Client: My target is GlvR, an HTH-type transcriptional regulator from Thomasclavelia ramosa.

Target sequence: MLINQLDDEIIKNLSQSELYILHYVYDHPDEVIDMSIQELAKAVAFSSATILRFCKKLNFSGFAEFKFALKQQNKEIANLKKPISSMDSITSLYDDID

Starting minibinder: QIPFYKGYSIEEIVEIIKKAKKKKEAALISYPDNGDYNWLLVHFVREKDDNGNRILKVYLLFGYPKSEKSYKKQEKFKKELKKKVKEVLQ

Folding the sequences together gives this model.
């Protein structure tokens, strides 16, 4: 499984942009597998180079290999008849002084 | 690098999240899960909504449960943690 096989050291080294890409992928797993790298870059408002760096930090050779791993994870989760996403989010109003 | 913590209770995890929010840092937290350990990644995103209000999105990304029993316990844990984090963020 893509997310359950992530090393603590890999996660510790992700940038803020790469963390945002990670959460986007978890919120949109079925959509991302059908996107080009340019489409994902547009969706997250980052460059394709940033997406590629994200994939390489997760020890994939590139976006195609990353998508293949994500597709296999989606199939494995579906076979267990459980929700795909392990991510949750909370939104609140924020003051920059905080 | 993302700071790493061990949290053994929801109260400890909430305090780690509060500290990470104040420092404007993500946090990677190891917690007990049905006789084993799992991880929780906490990530803060600050942005503006359509009305120009400053909002904080707090992402809680949990490691995938390893069994059906772990899944049920993790769902209960997620609900309780999310509730307490909402209380603390207000």
């Amino acid at each position: 499984m893509l997310i359950n096989q992530l090393d603590d050291e890999i996660i510790k080294n992700l940038s803020q942009s790469e963390l945002y890409i990670l959460h986007y992928v978890y919120d949109h797993p079925d959509e991302v597998i059908d996107m080009s790298i340019q489409e994902l870059a547009k969706a997250v408002a980052f460059s394709s180079a940033t997406i590629l760096r994200f994939c390489k930090k997760l020890n994939f050779s590139g976006f195609a290999e990353f998508k293949f791993a994500l597709k296999q994870q989606n199939k494995e989760i579906a076979n267990l008849k459980k929700p795909i996403s392990s991510m949750d989010s909370i939104t609140s109003l924020y003051d920059d002084i905080d | 690098q993302i700071p790493f913590y061990k949290g053994y209770s929801i109260e400890e995890i909430v305090e780690i999240i509060k500290k990470a929010k104040k420092k404007k840092e993500a946090a990677l937290i190891s917690y007990p899960d049905n006789g084993d350990y799992n991880w929780l990644l906490v990530h803060f995103v600050r942005e503006k909504d359509d009305n120009g209000n400053r909002i904080l999105k707090v992402y809680l990304l949990f490691g995938y449960p390893k069994s059906e029993k772990s899944y049920k316990k993790q769902e209960k844990f997620k609900k309780e943690l999310k509730k307490k984090v909402k209380e603390v963020l207000q």

What is the site like?

Consultant: It includes helices near the target's N-terminus and a strand from Met87 to Leu93. Every structure and binding effect we discuss is computed, not measured.

Client: In the binder, take arginine 46 to lysine, tyrosine 64 to isoleucine and lysine 78 to arginine. The start has no reliable pose, so their contacts are unknown. Is affinity left intact?

Consultant: Yes, predicted affinity is about the same. There is still no dependable pose, and the start remains the working design.

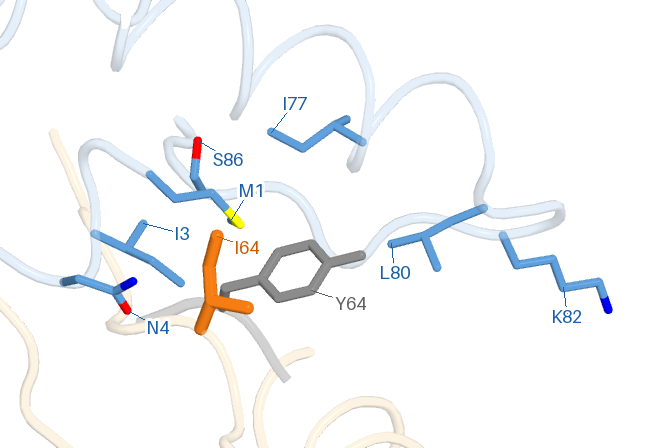
Tyrosine 64 to isoleucine near target Ile3 and Ile77, with the old side chain gray, the new orange and target residues blue. Throughout, dashed lines are the polar contacts of just the one model drawn; the text goes by what most predictions agree on, which may be fewer bonds.

Client: Would leucine 28 to valine, valine 45 to alanine, tyrosine 64 to phenylalanine and glutamate 68 to aspartate help or hurt?

Consultant: Hurt, by prediction. Neither design docks convincingly, so contacts cannot explain why.

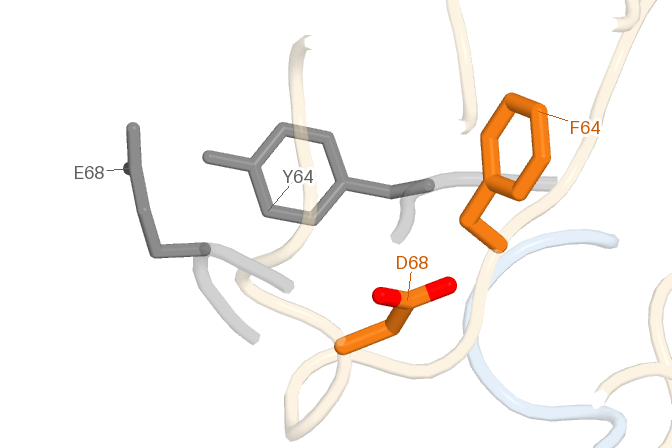
Tyrosine 64 to phenylalanine and glutamate 68 to aspartate, with the old binder laid onto the new pose.

Client: With lysine 21 to arginine, serine 30 to asparagine, lysine 78 to arginine and glutamine 90 to asparagine, would binding suffer?

Consultant: No, predicted binding improves, and this becomes the working design. A credible pose appears: binder Arg21 and Arg78 form salt bridges with target Asp98 and Asp88, respectively. Binder Asn30 hydrogen-bonds to target Asp8, while Asn90 hardly participates. Complementing those acids probably helps, though Arg78 appears in an earlier variant without producing a pose.

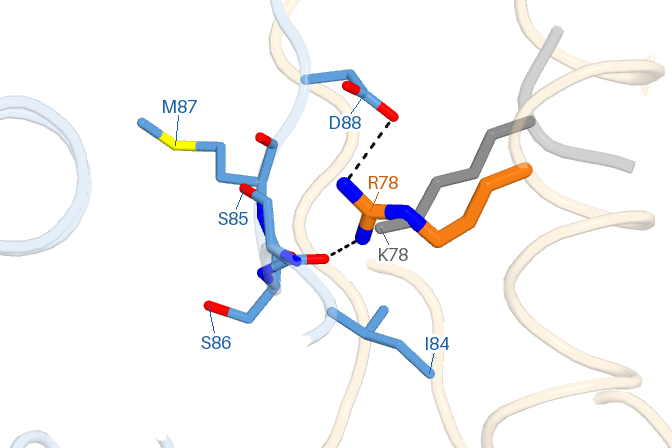
Lysine 78 to arginine, with target Ser85, Ser86 and Asp88.

Client: How does a variant with leucine 61 to isoleucine, lysine 72 to proline, lysine 86 to arginine and leucine 89 to glutamine fare? Binder Leu61 rests against target Leu22, Tyr26 and Met87, and binder Lys86 against target Ile90.

Consultant: It is predicted to fare worse, with no reliable pose. Proline may disrupt the binder's second helix, or isoleucine may fit poorly.

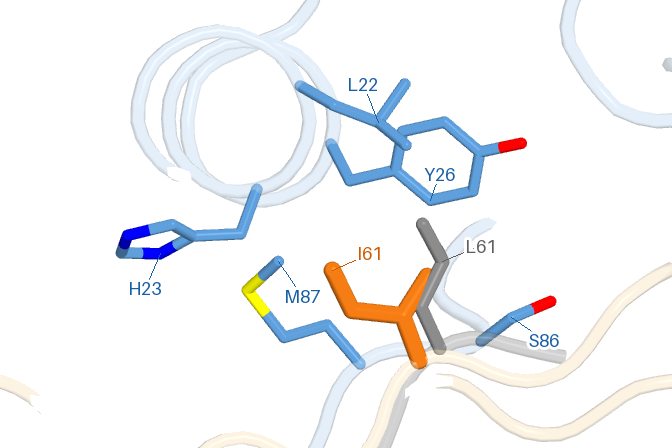
Leucine 61 to isoleucine, with target Leu22, Tyr26 and Met87.

Client: Do isoleucine 55 to tyrosine, lysine 57 to tyrosine, tyrosine 59 to leucine and leucine 61 to tyrosine preserve affinity? All lie on the binder's fourth strand, where Ile55 meets target Thr91 and Tyr59 meets target His23, Met87 and Ser89.

Consultant: No, predicted affinity drops sharply, and docking becomes uncertain. Redistributing bulky rings along this strand probably spoils its fit.

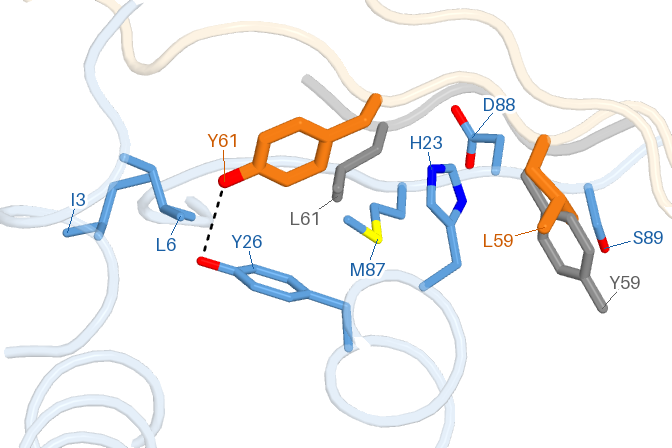
Leucine 61 to tyrosine and tyrosine 59 to leucine, with target His23, Tyr26 and Met87.

Client: Would arginine 54 to valine, leucine 56 to tryptophan and leucine 61 to isoleucine help or hurt? Binder Arg54 forms a salt bridge with target Asp96 and, like binder Leu56, touches target Tyr94.

Consultant: Hurt, in the model. Binder Trp56 still touches target Tyr94, but Val54 has no lasting partner, and binder Leu60 loses its backbone bond to target Asp88. Lost charge pairing and weaker strand pairing are plausible causes.

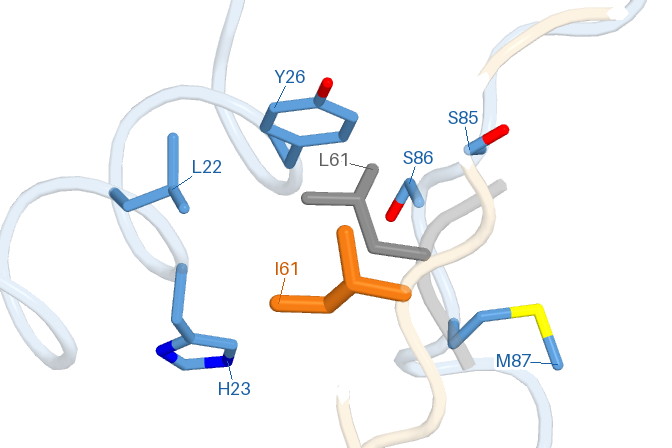
Leucine 61 to isoleucine, with target His23 and Tyr26.

Client: Consider leucine 41 to phenylalanine, valine 58 to asparagine, tyrosine 59 to lysine and glutamine 74 to phenylalanine. Binder Leu41 contacts target Ile11 and Leu19, and binder Val58 pairs backbones with target Ile90. Would binding suffer?

Consultant: Yes, modelled binding suffers badly, leaving no trustworthy pose. Asparagine favors strands less than valine does, and lysine lacks tyrosine's flat packing surface, so both may contribute.

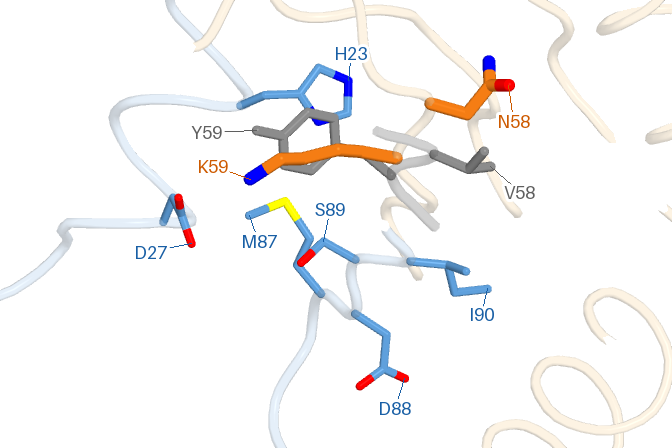
Tyrosine 59 to lysine and valine 58 to asparagine, laid onto the earlier pose beside target His23, Met87 and Ile90.

Client: How do isoleucine 55 to methionine, lysine 57 to glutamine, tyrosine 64 to asparagine and glutamate 75 to isoleucine fare? Tyr64, in a binder loop, lies against target Asn4 and Gln5.

Consultant: Worse than the working design, by prediction, and without a clear placement. Losing the loop's aromatic ring could matter, but its effect isn't isolated.

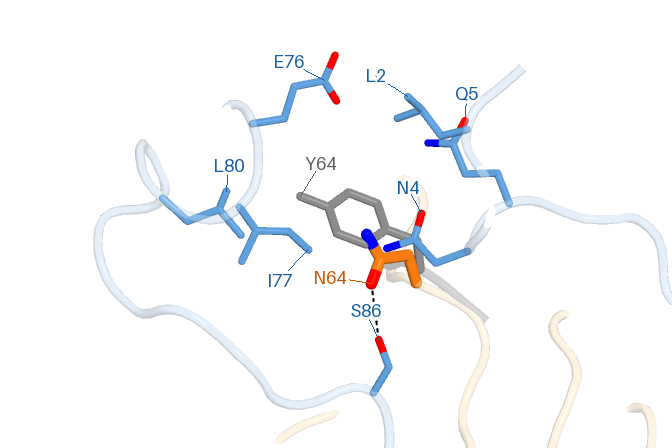
Tyrosine 64 to asparagine, with target Asn4, Gln5 and Ile77.

Client: Take histidine 43 to arginine, arginine 54 to lysine, lysine 57 to asparagine and phenylalanine 62 to tyrosine. Binder His43 touches target Leu19 and His23, Lys57 grazes target Thr91, and Phe62 pairs backbones with target Ser86. Is affinity intact?

Consultant: Predicted affinity actually increases, making this the working design. Binder Asn57 gains a hydrogen bond to target Thr91, and the backbone of binder Tyr62 gains one to target Tyr26. Binder Arg43 and Lys54 keep their links to target His23 and Asp96. The added bonds may outweigh some contacts lost elsewhere.

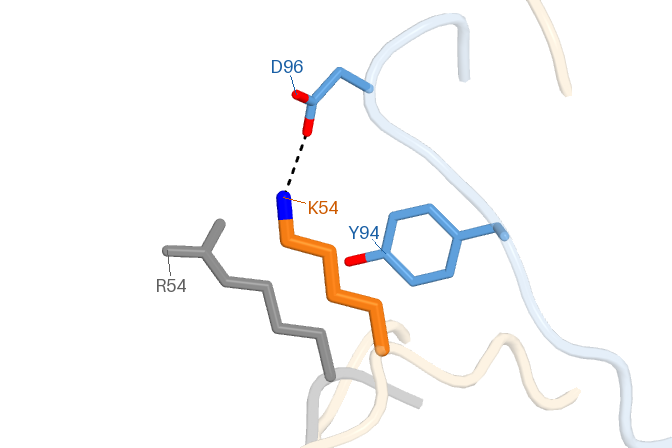
Arginine 54 to lysine, with target Tyr94 and Asp96.

Client: Would leucine 28 to histidine, tyrosine 62 to leucine, tyrosine 64 to histidine and leucine 89 to glycine help or hurt? Binder Leu28 sits against target Asp8, Ile11 and Lys12; binder Tyr64 now nestles among target residues including Ile3, Tyr26 and Ile77.

Consultant: They are predicted to hurt greatly, and the pose becomes unreliable. The more polar histidines probably suit these partly hydrophobic patches poorly.

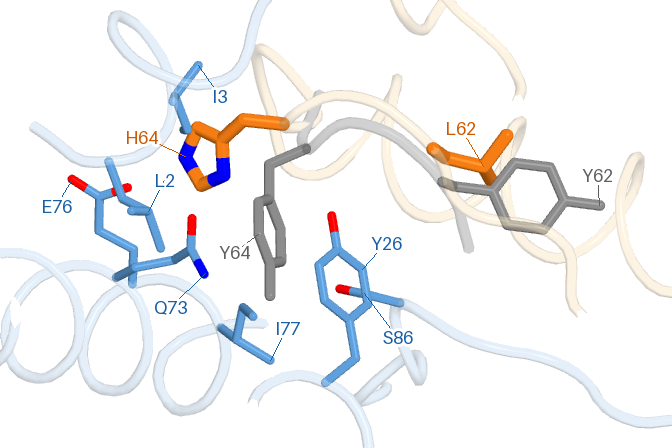
Tyrosine 64 to histidine and tyrosine 62 to leucine, laid onto the earlier pose beside target Ile3, Tyr26 and Ser86.

Client: With isoleucine 2 to glutamine, asparagine 30 to lysine, lysine 54 to valine and leucine 56 to methionine, would binding suffer? Binder Ile2 covers target Ile11, Lys12 and Leu19.

Consultant: Yes, severely, the prediction says, and no convincing pose remains. Glutamine likely weakens that hydrophobic packing, and valine again offers no charge for target Asp96.

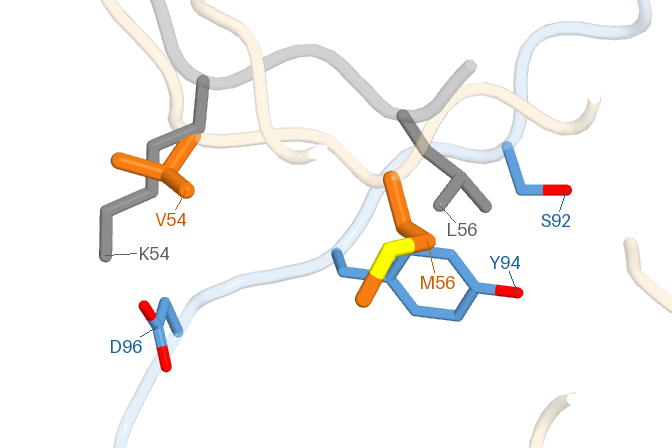
Leucine 56 to methionine and lysine 54 to valine, with target Ser92, Tyr94 and Asp96.

Client: How do arginine 46 to tryptophan, asparagine 57 to lysine and leucine 61 to isoleucine fare? Binder Arg46 touches target Tyr94, Asn57 bonds to target Thr91, and Leu61 meets target His23, Tyr26 and Met87.

Consultant: Far worse in the model. The tryptophan and isoleucine keep those partners, but lysine loses the hydrogen bond, and binder Trp39 loses contact with target Asp7 and Asp8. These modest changes may only partly explain so large a drop.

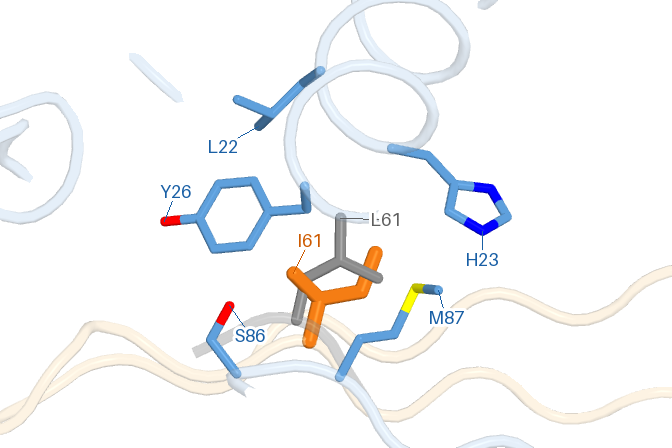
Leucine 61 to isoleucine, with target His23, Tyr26 and Met87.

Client: Do lysine 54 to phenylalanine, leucine 60 to isoleucine and leucine 61 to phenylalanine leave affinity intact? Binder Leu60 pairs backbones with target Asp88 and leans on target Ile90.

Consultant: No, expected affinity falls steeply, with no dependable docking. The charge facing target Asp96 is gone, and a ring at binder position 61 may crowd the site.

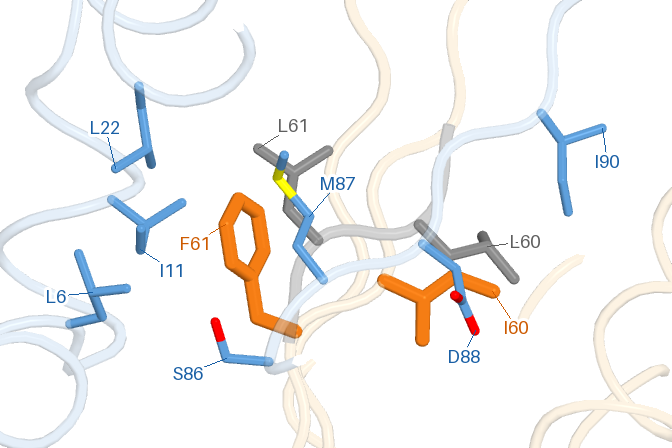
Leucine 61 to phenylalanine and leucine 60 to isoleucine, with target Leu22, Met87 and Ile90.

Client: Would phenylalanine 4 to tyrosine, alanine 26 to proline and aspartate 50 to glutamate help or hurt? Binder Phe4 lies against target Asp8 and Lys12; the others occupy loops without lasting target contact.

Consultant: Help, greatly, by prediction, so this becomes the working design. Binder Tyr4 keeps the packing and adds a hydrogen bond to target Asp8, presumably through its hydroxyl. Binder Pro26 brushes target Gln16 and Leu19 and may stiffen its loop, while binder Glu50 remains unengaged. No single replacement can take the credit.

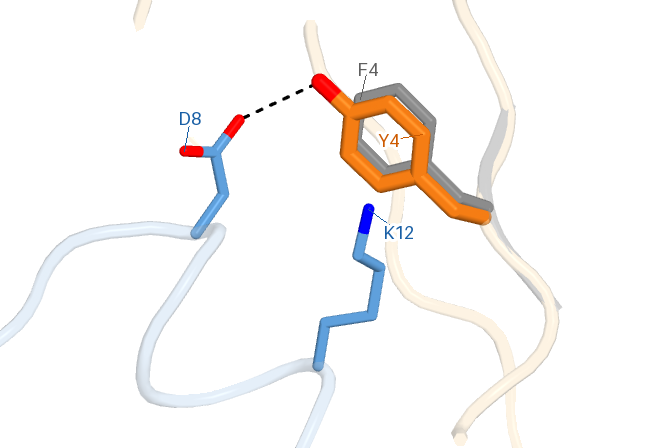
Phenylalanine 4 to tyrosine, with target Asp8 and Lys12.

Client: Consider lysine 24 to proline, asparagine 30 to serine and tyrosine 62 to phenylalanine. Binder Lys24 skims target Asp96 and Asp98, Asn30 bonds to target Asp8, and Tyr62 engages target Tyr26, Ser86 and Asp88. Would binding suffer?

Consultant: Yes, predicted binding suffers heavily. Serine keeps the bond and proline reaches target Ile97, but phenylalanine loses target Ser86 and Asp88. Binder Lys54 also loses its backbone bond to target Tyr94, suggesting the strand pairing frays at both ends.

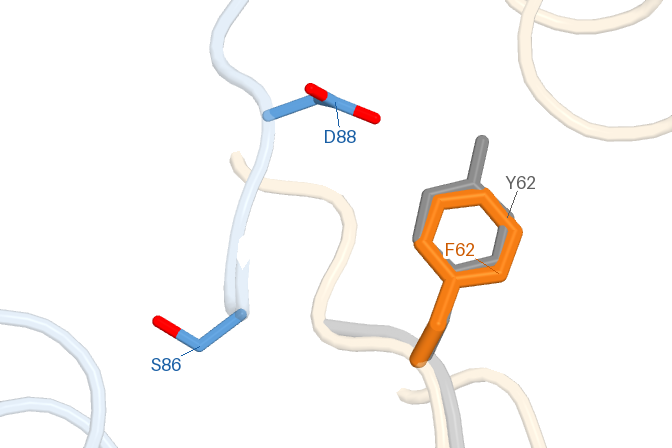
Tyrosine 62 to phenylalanine, with target Ser86 and Asp88.

Client: How do asparagine 34 to aspartate, asparagine 38 to lysine and serine 67 to threonine fare? None of the originals consistently touches the target.

Consultant: They are predicted to fare worse. The new residues make no lasting contact either, so the effect may be indirect: binder Trp39 loses packing against target Leu6 and Asp7.

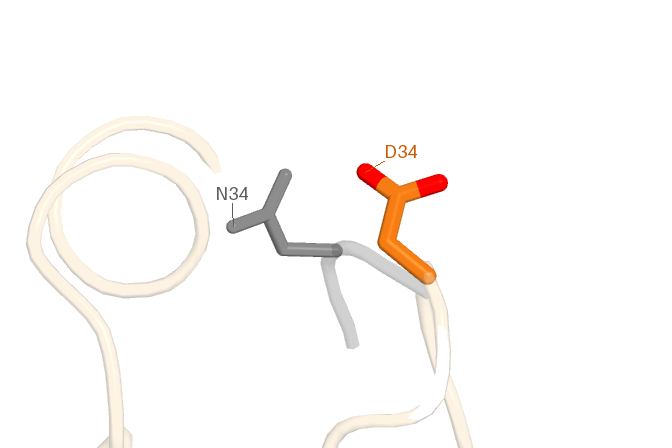
Asparagine 34 to aspartate, with the old binder laid onto the new pose.

Client: Do asparagine 34 to aspartate, asparagine 53 to lysine and isoleucine 55 to alanine preserve affinity? Binder Asn53 grazes target Leu93, and Ile55 rests on target Thr91.

Consultant: No, computed affinity drops. Alanine makes only glancing contacts, and binder Leu56 and Leu89 lose packing against target Tyr94 and Ile90. Reduced packing probably outweighs the contacts gained elsewhere.

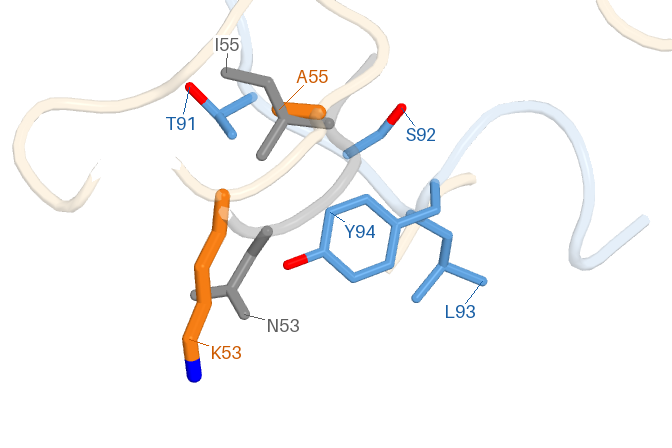
Isoleucine 55 to alanine and asparagine 53 to lysine, with target Thr91 through Tyr94.

Client: Which design comes out best?

Consultant: The variant that adds Tyr4, Pro26 and Glu50 to the binder's earlier Arg21, Asn30, Arg43, Lys54, Asn57, Tyr62, Arg78 and Asn90. It is predicted to bind far better than the start, with a confidently modelled interface.

Its sequence: QIPYYKGYSIEEIVEIIKKARKKKEPALINYPDNGDYNWLLVRFVREKDENGNKILNVYLLYGYPKSEKSYKKQEKFRKELKKKVKEVLN

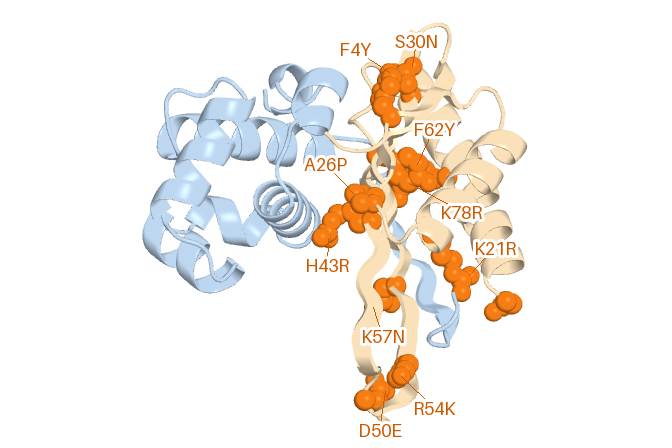
The final complex, with the target pale blue, the binder pale orange and side chains differing from the start as orange spheres.

Client: What does this target want from a binder?

Consultant: The predictions favor a binder strand whose positions 54, 56, 58, 60 and 62 pair backbones with target Tyr94, Ser92, Ile90, Asp88 and Ser86. Along it, they favor a positive charge at 54, asparagine at 57, tyrosine at 62, and binder Tyr59 and Leu61 against target His23 and Met87.

On the target's helices, they favor hydrophobic packing from binder Ile2, Leu28, Trp39, Leu41 and Tyr64, with hydrogen-bond donors at binder positions 4 and 30 for target Asp8. Binder arginines at 21 and 46 complement target Asp98, and the one at 78 complements target Asp88.

They disfavor removing the binder's charge at 54, making its packing residues polar or small, and exchanging its Leu61 for isoleucine or an aromatic residue. Because the replacements come in groups, each preference remains an inference.